Designing a nanobody against Rpo11

The target is DNA-directed RNA polymerase subunit Rpo11 from Candidatus Micrarchaeota.

Target sequence: MEVKVLAKEKNVLELELEGGDRSLAQVIAERLNQEKDVDFAAYKVDHPLVSDPRLYVRTKKGDPVKLVLDTLKEIKKEVADFRKQFVEISK

Starting nanobody, numbered sequentially rather than by an antibody scheme: QVQLVESGGGSVQAGGSLRLSCAASGVTLSTYDLGWFRQAPGKQREFVAAIGPRDGSTYYADSVKGRFTITRDNAKNTMYLQMDSLKPEDTAVYYCNALSTGEDSEDDDYWGQGTQVTVSS

Folding the sequences together gives this model.
Amino acid sequence: MEVKVLAKEKNVLELELEGGDRSLAQVIAERLNQEKDVDFAAYKVDHPLVSDPRLYVRTKKGDPVKLVLDTLKEIKKEVADFRKQFVEISK
Amino acid sequence: QVQLVESGGGSVQAGGSLRLSCAASGVTLSTYDLGWFRQAPGKQREFVAAIGPRDGSTYYADSVKGRFTITRDNAKNTMYLQMDSLKPEDTAVYYCNALSTGEDSEDDDYWGQGTQVTVSS
Repeated sequence: MEVKVLAKEKNVLELELEGGDRSLAQVIAERLNQEKDVDFAAYKVDHPLVSDPRLYVRTKKGDPVKLVLDTLKEIKKEVADFRKQFVEISK
Repeated sequence: QVQLVESGGGSVQAGGSLRLSCAASGVTLSTYDLGWFRQAPGKQREFVAAIGPRDGSTYYADSVKGRFTITRDNAKNTMYLQMDSLKPEDTAVYYCNALSTGEDSEDDDYWGQGTQVTVSS
């Protein structure tokens, strides 16, 4: 998966996730929409069989890049916690 | 003086269609990120649709994908929202929004006054 920046401005970030899964774009957008500094976040896949997902973020204030990085950090923490619990199950 | 004026709201039965317009004066929308938002009574304002100035790329809330279409007509300085297959849960006041994309722009976040859409079952 490669991240392509389509737009990067003061309050706007638009990304294309080349080879990415649409579920990743969806989860990131859903988490961003819970943030008070985010005006909205949305994702799309124009052609589900052949197109890469896109993610759009518009902020009320704050750097949209930083907000995405913070969201990714939280997802990583949740996955790590799940993996830790799953190791116990695998015994 | 900048004004965004919504029109085209009204009452319609479920399964029907409406077309909202947002006409701008005092500002040229061609370089703006444009959007529609809605607010139902007792609920927070939610995102509906957006269209960017650069390549006409559009984004939709999951609840409206496949039913709503946002367009812009820069020559008329107007944005539209075509709403098809309307459901009672689409009932809300719909607001148009324009956000400046300029680096040195002050808070150029313009909002219309809203237009009521009512969908009855």

Every structure and binding outcome here is predicted, not measured.

1. The first round combines S57G, T58L and T101V, and the variant underperforms the starting design in silico. Originally, binder S57 hydrogen-bonds to target E14 and K44, T58 makes a backbone hydrogen bond to K44, and T101 rests against target E9. The variant cannot be placed reliably, so losing the serine hydroxyl is only one possible cause.

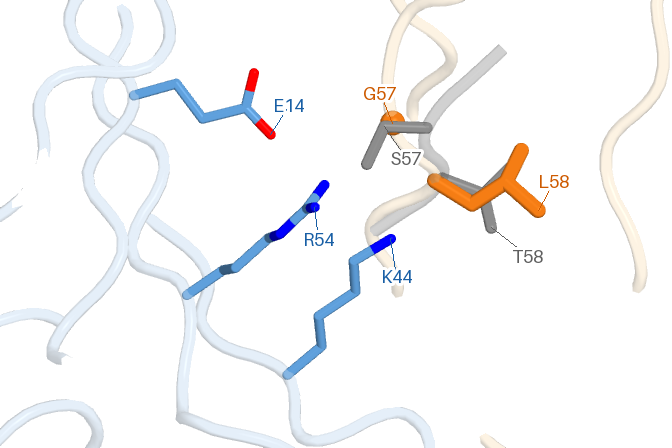
S57G and T58L overlaid on the earlier pose, with old side chains gray, new ones orange, and target E14, K44 and R54 blue. Only one of the repeated predictions is pictured each time, with dashes for its possible hydrogen bonds; the discussion ignores those that don't recur across predictions.

2. D108Y, in CDR3, is a predicted loss. The aspartate has no lasting target contact and the variant has no dependable pose, so contacts leave this result unexplained.

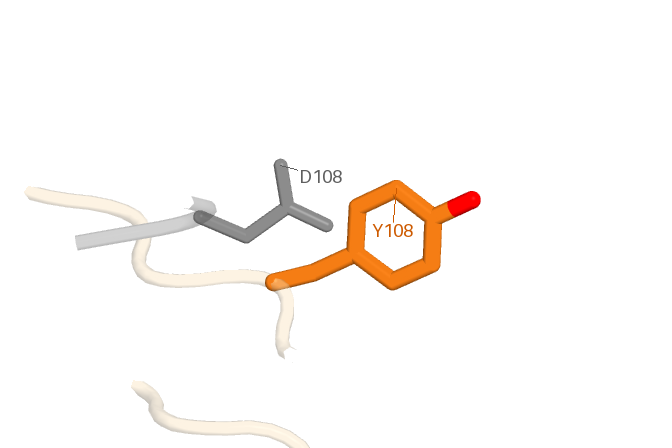
D108Y, with no target residue close enough to draw.

3. Together, D33E, S57A and N97G are predicted to destabilize the complex. Each replaces a hydrogen-bonding residue: D33 reaches target Y56, S57 target E14 and K44, and N97 target R58. With no trustworthy model of the new complex, the blame cannot be divided.

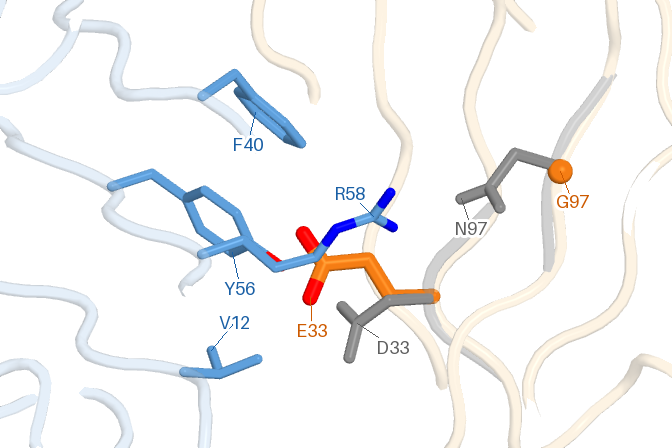
D33E and N97G overlaid on the earlier pose, near target V12, F40, Y56 and R58.

4. S57E alone is predicted to be harmful. No convincing pose emerges, but a longer, negatively charged side chain plausibly fits poorly where serine bonded to the target's acidic E14.

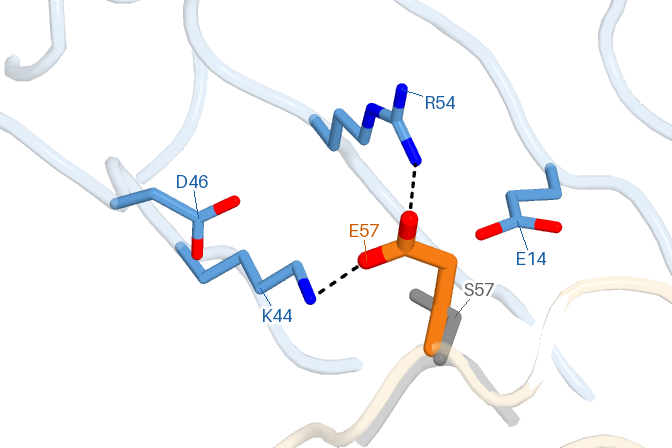
S57E beside target E14, K44, D46 and R54.

5. Y59W is predicted to be harmless but brings no gain, so the starting design remains the current lead. Both rings lie against target E14, A42, Y43, K44, R54 and Y56. The tyrosine's hydrogen bond to E14 disappears, as do binder F47's contact with target A42 and binder S57's bond to K44. The larger ring may make up the difference.

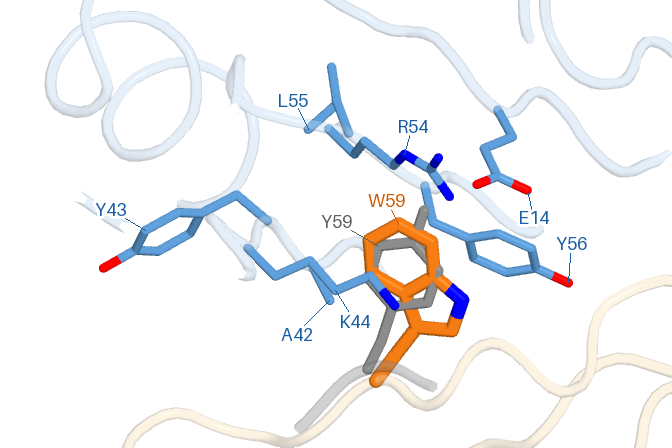
Y59W among target E14, A42, Y43, K44, R54 and Y56.

6. Y32L, in CDR1, outperforms the current lead in silico and is carried forward. Neither residue makes steady contact with the target. Elsewhere, binder R54 gains packing against target A7 and a salt bridge to target E14, which suggests an indirect effect on how the loops sit.

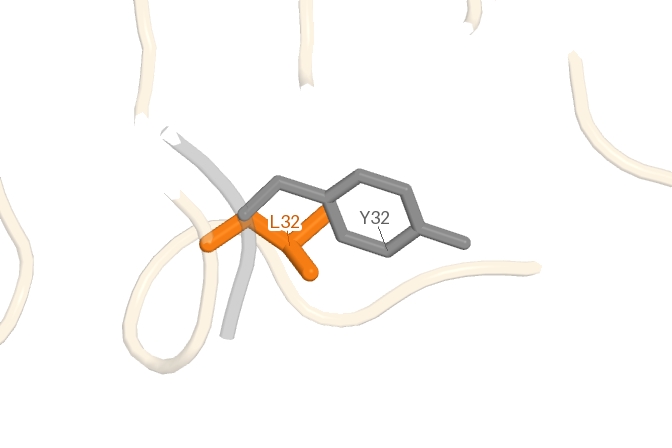
Y32L, with no target residue within drawing range.

7. G52T brings a predicted gain and joins the current lead. Where glycine had no regular partner, threonine packs against target Y56, probably filling unused space beside the ring. Binder K65 also gains a hydrogen bond to target Y43.

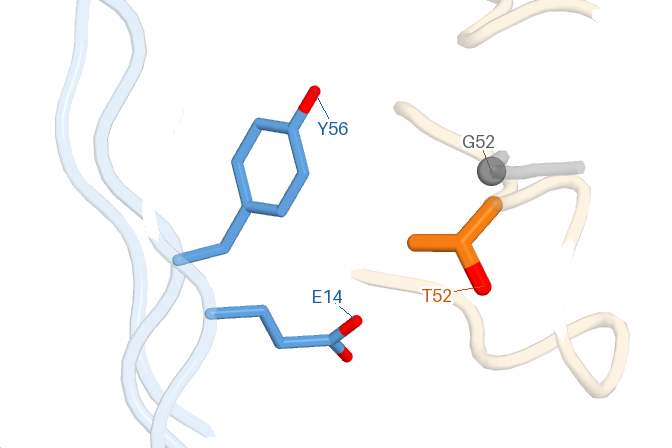
G52T next to target E14 and Y56.

8. Y59W, tried on the updated lead, underperforms in silico. Tryptophan adds contact with target L55 but gives up the bond to E14. Binder S57 loses its bonds to target K44 and R54, and binder R54 leaves target A7. The cost of the bigger ring seems to depend on its surroundings.

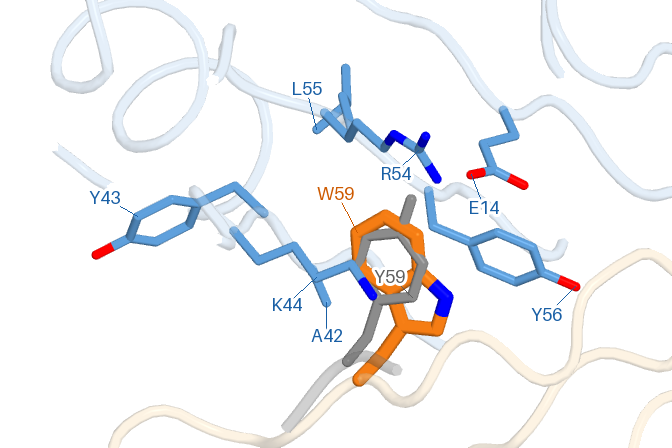
Y59W with target E14, K44, R54, L55 and Y56.

9. N97F produces a large predicted loss. Phenylalanine trades asparagine's hydrogen bond to target R58 for packing against target F40. New contacts appear elsewhere, including a salt bridge from binder D33 to R58, so the contacts do not readily explain so steep a drop.

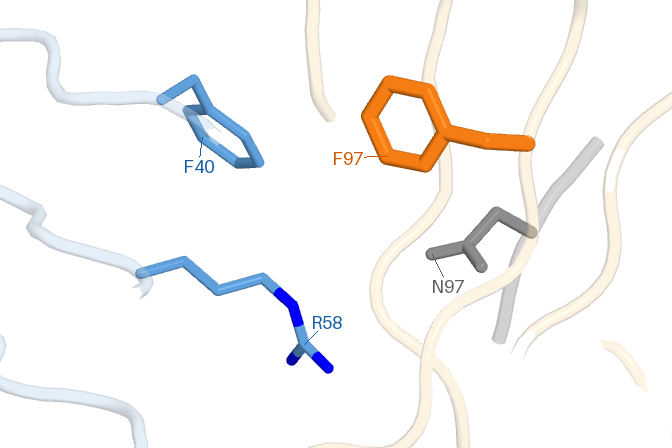
N97F near target F40 and R58.

10. The substitution L99M is predicted to destabilize the complex. Methionine keeps leucine's packing against target R58 and also reaches target N11. Its greater flexibility may cost more than that reach provides.

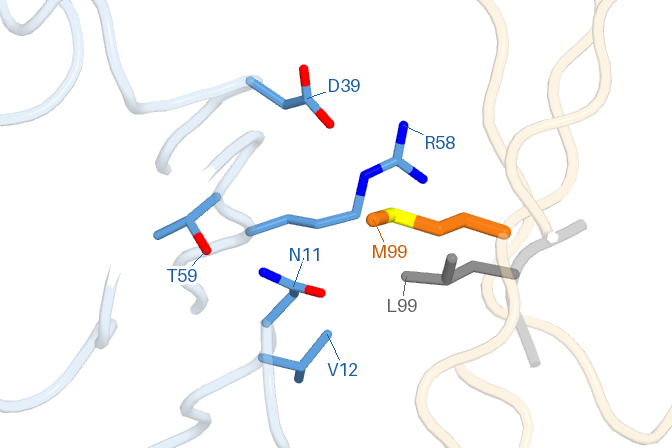
L99M with target N11, V12, D39, R58 and T59.

11. D33I is predicted to be very harmful. A hydrogen bond to target Y56 gives way to packing against target V12. Binder D109 gains a salt bridge to target R58, but binder R54 leaves target A7 and approaches the target's own R54. The lost bond and the charge repulsion could both contribute.

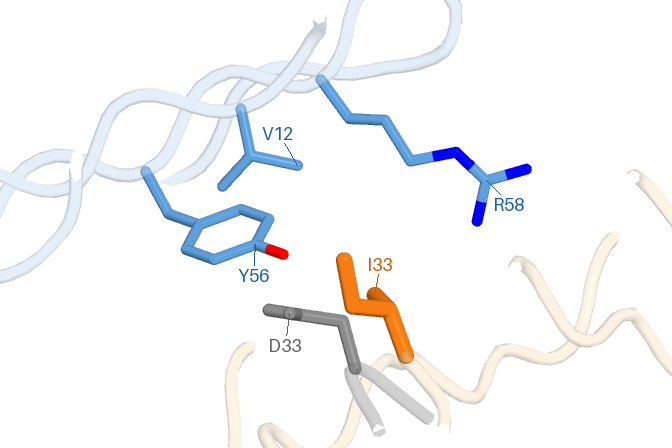
D33I beside target V12, Y56 and R58.

12. Combining R54F, T58K and Y59W gives a large predicted loss. Phenylalanine keeps neither the arginine's salt bridge to target E14 nor its contact with target A7, and tryptophan drops the hydrogen bond to E14. The backbone bond from position 58 to target K44 survives, while binder F37 and F47 lose some packing. A weaker hold on E14 is a plausible contributor.

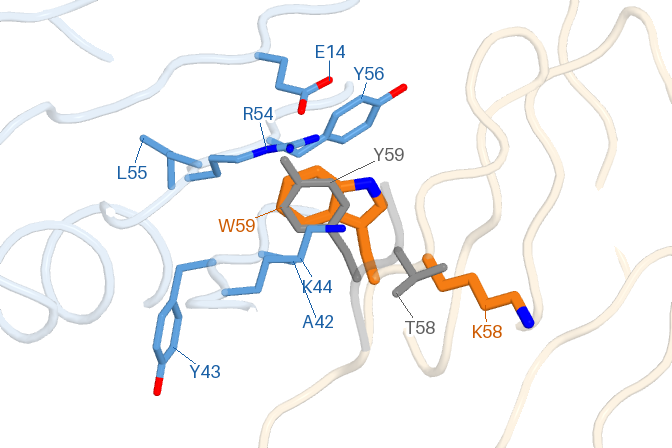
Y59W and T58K near target E14, A42, Y43, K44 and Y56.

13. With R54G, S105D and D107E, the design underperforms in silico. Positions 105 and 107 only graze the target's K10 and N11 loop, before and after. Glycine removes the arginine's contacts with target A7 and E14, making it the likeliest cause, though this round does not isolate it.

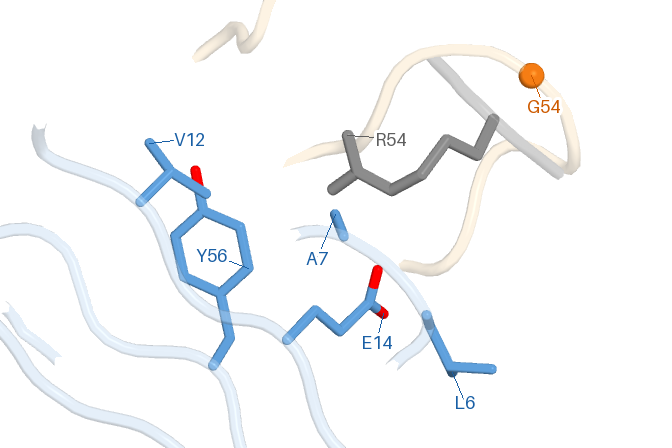
R54G with target L6, A7, V12, E14 and Y56.

14. L34F, Y59D and G102S are predicted to destabilize the complex severely. Binder L34 and G102 only brush the target, whereas Y59 covers a broad patch. The variant has no reliable pose, but swapping that ring for a short acid near target E14 probably removes packing and adds repulsion.

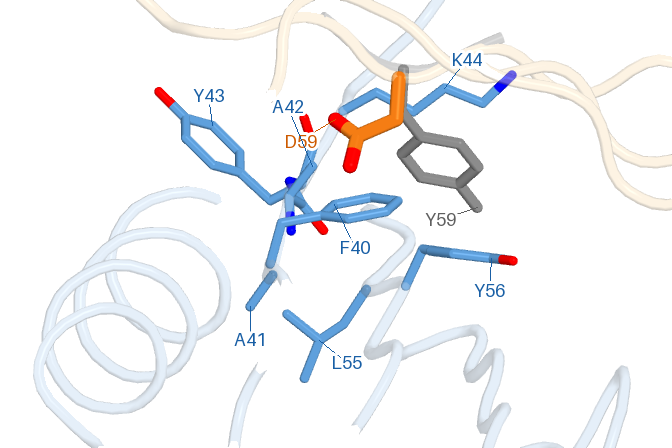
Y59D overlaid on the earlier pose, near target A42, Y43, K44 and Y56.

15. D33I, Y59W and N97F together are predicted to be helpful, and all three enter the current lead. The old hydrogen bonds to target Y56, E14 and R58 give way to packing: I33 lies against target F40, Y56 and R58, F97 also meets F40, and W59 extends to target L55. Binder R45 gains a salt bridge to target D39, and binder R54 shifts from target A7 to L6. Each substitution alone was a predicted loss on the same lead, so their effects depend on one another. Alone, I33 touched target V12; here it may form a hydrophobic cluster with F97 around F40.

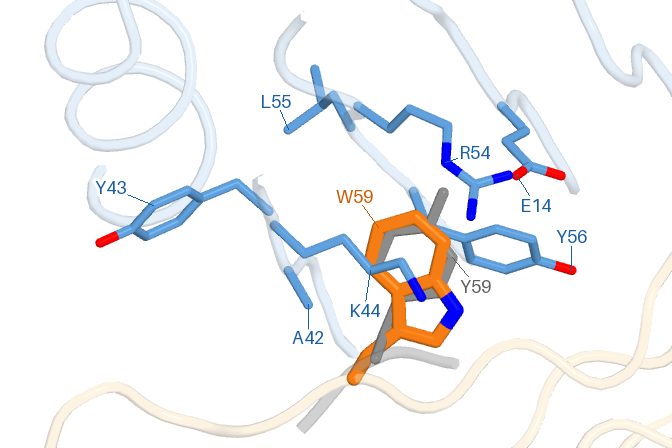
Y59W surrounded by target E14, A42, Y43, K44, R54, L55 and Y56.

16. R54Q, T58I and W59E underperform by a wide margin in silico. The complex cannot be modelled with confidence. Glutamine lacks the charge that paired with target E14, and glutamate replaces a broadly packed ring, echoing the acid at position 59 in round 14.

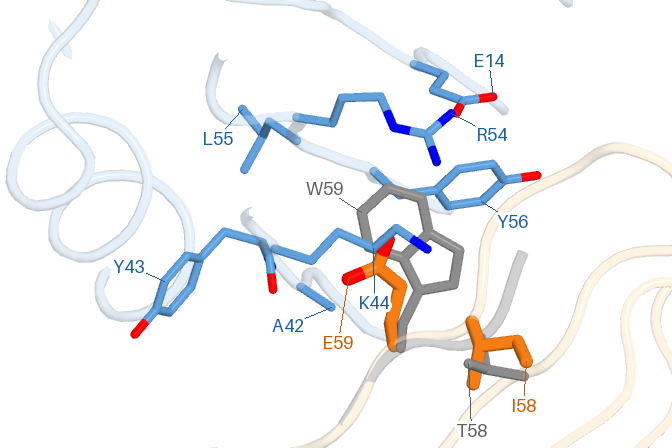
W59E and T58I overlaid on the earlier pose, near target E14, Y43, K44 and Y56.

17. T101L is a large predicted loss. Threonine sits against target V12, while leucine only skims target E9. Binder L99 gains contact with target F40, but the salt bridges from binder R45 to target D39 and binder R54 to target E14 vanish. The bulkier residue may shift the whole binder.

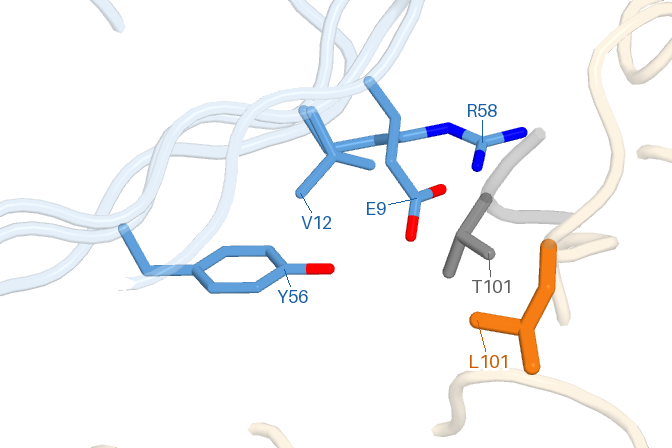
T101L near target E9, V12, Y56 and R58.

18. I33L is predicted to be harmful. Leucine touches the same target residues, F40, Y56 and R58, yet binder F37 loses F40 and binder R54 loses target L6. Shape appears to matter here, with isoleucine's branch near the backbone perhaps fitting more snugly.

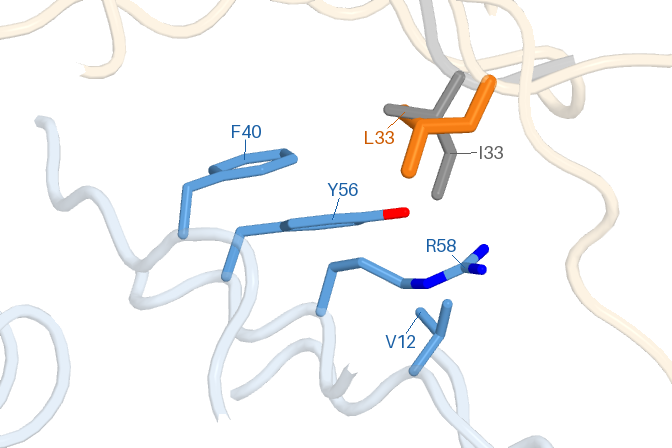
I33L among target V12, F40, Y56 and R58.

19. A50L, T101R and D104N are predicted to destabilize the complex sharply. Position 50 still meets target F40, and 104 still has no steady partner. R101 exchanges packing against target V12 for a salt bridge to target E9, while binder I33, R54 and S57 each lose contact with part of the target. Crowding at 50 or 101 could be responsible.

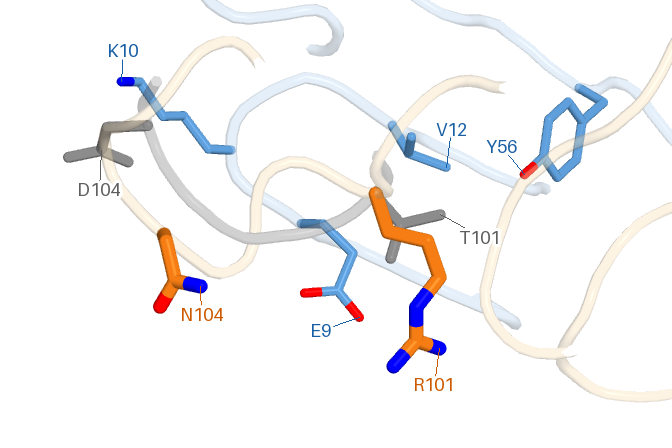
T101R and D104N with target E9, K10, V12 and Y56.

The best design is the one from round 15, carrying Y32L, D33I, G52T, Y59W and N97F. It far outperforms the starting nanobody in silico, and its interface is predicted with confidence.

Final sequence: QVQLVESGGGSVQAGGSLRLSCAASGVTLSTLILGWFRQAPGKQREFVAAITPRDGSTWYADSVKGRFTITRDNAKNTMYLQMDSLKPEDTAVYYCFALSTGEDSEDDDYWGQGTQVTVSS

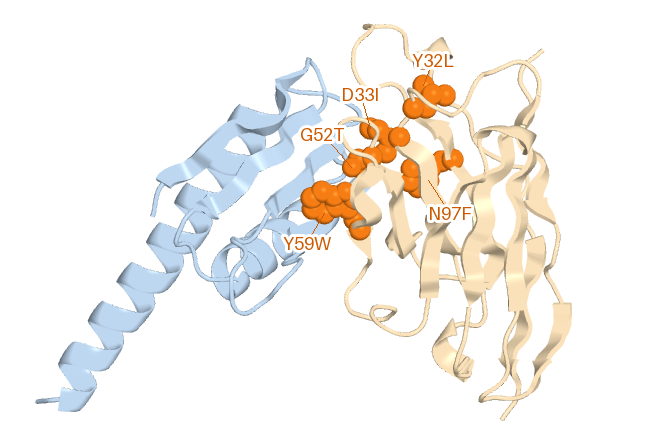
The final complex, with the target pale blue, the binder pale orange and the substituted side chains as orange spheres.

The predictions favor a binder that packs broadly across the target's strands. Target F40 is surrounded by the hydrophobic binder residues I33, F37, F47, A50 and F97, while T52 covers target Y56 and an aromatic at 59 spans the patch around target A42, Y43 and K44. I33, W59 and F97 are favored as a set, though none helps alone. Leucine at 32 appears to help indirectly.

Around that core, the predictions favor keeping arginine at 54 for target E14, serine at 57 for target K44 and R54, leucine at 99 against target R58, and a compact threonine at 101 against target V12. They argue against acids at 57 or 59, longer side chains at 99 or 101, and leucine in place of I33. A new contact is not enough to make a predicted gain, especially when established ones are lost elsewhere.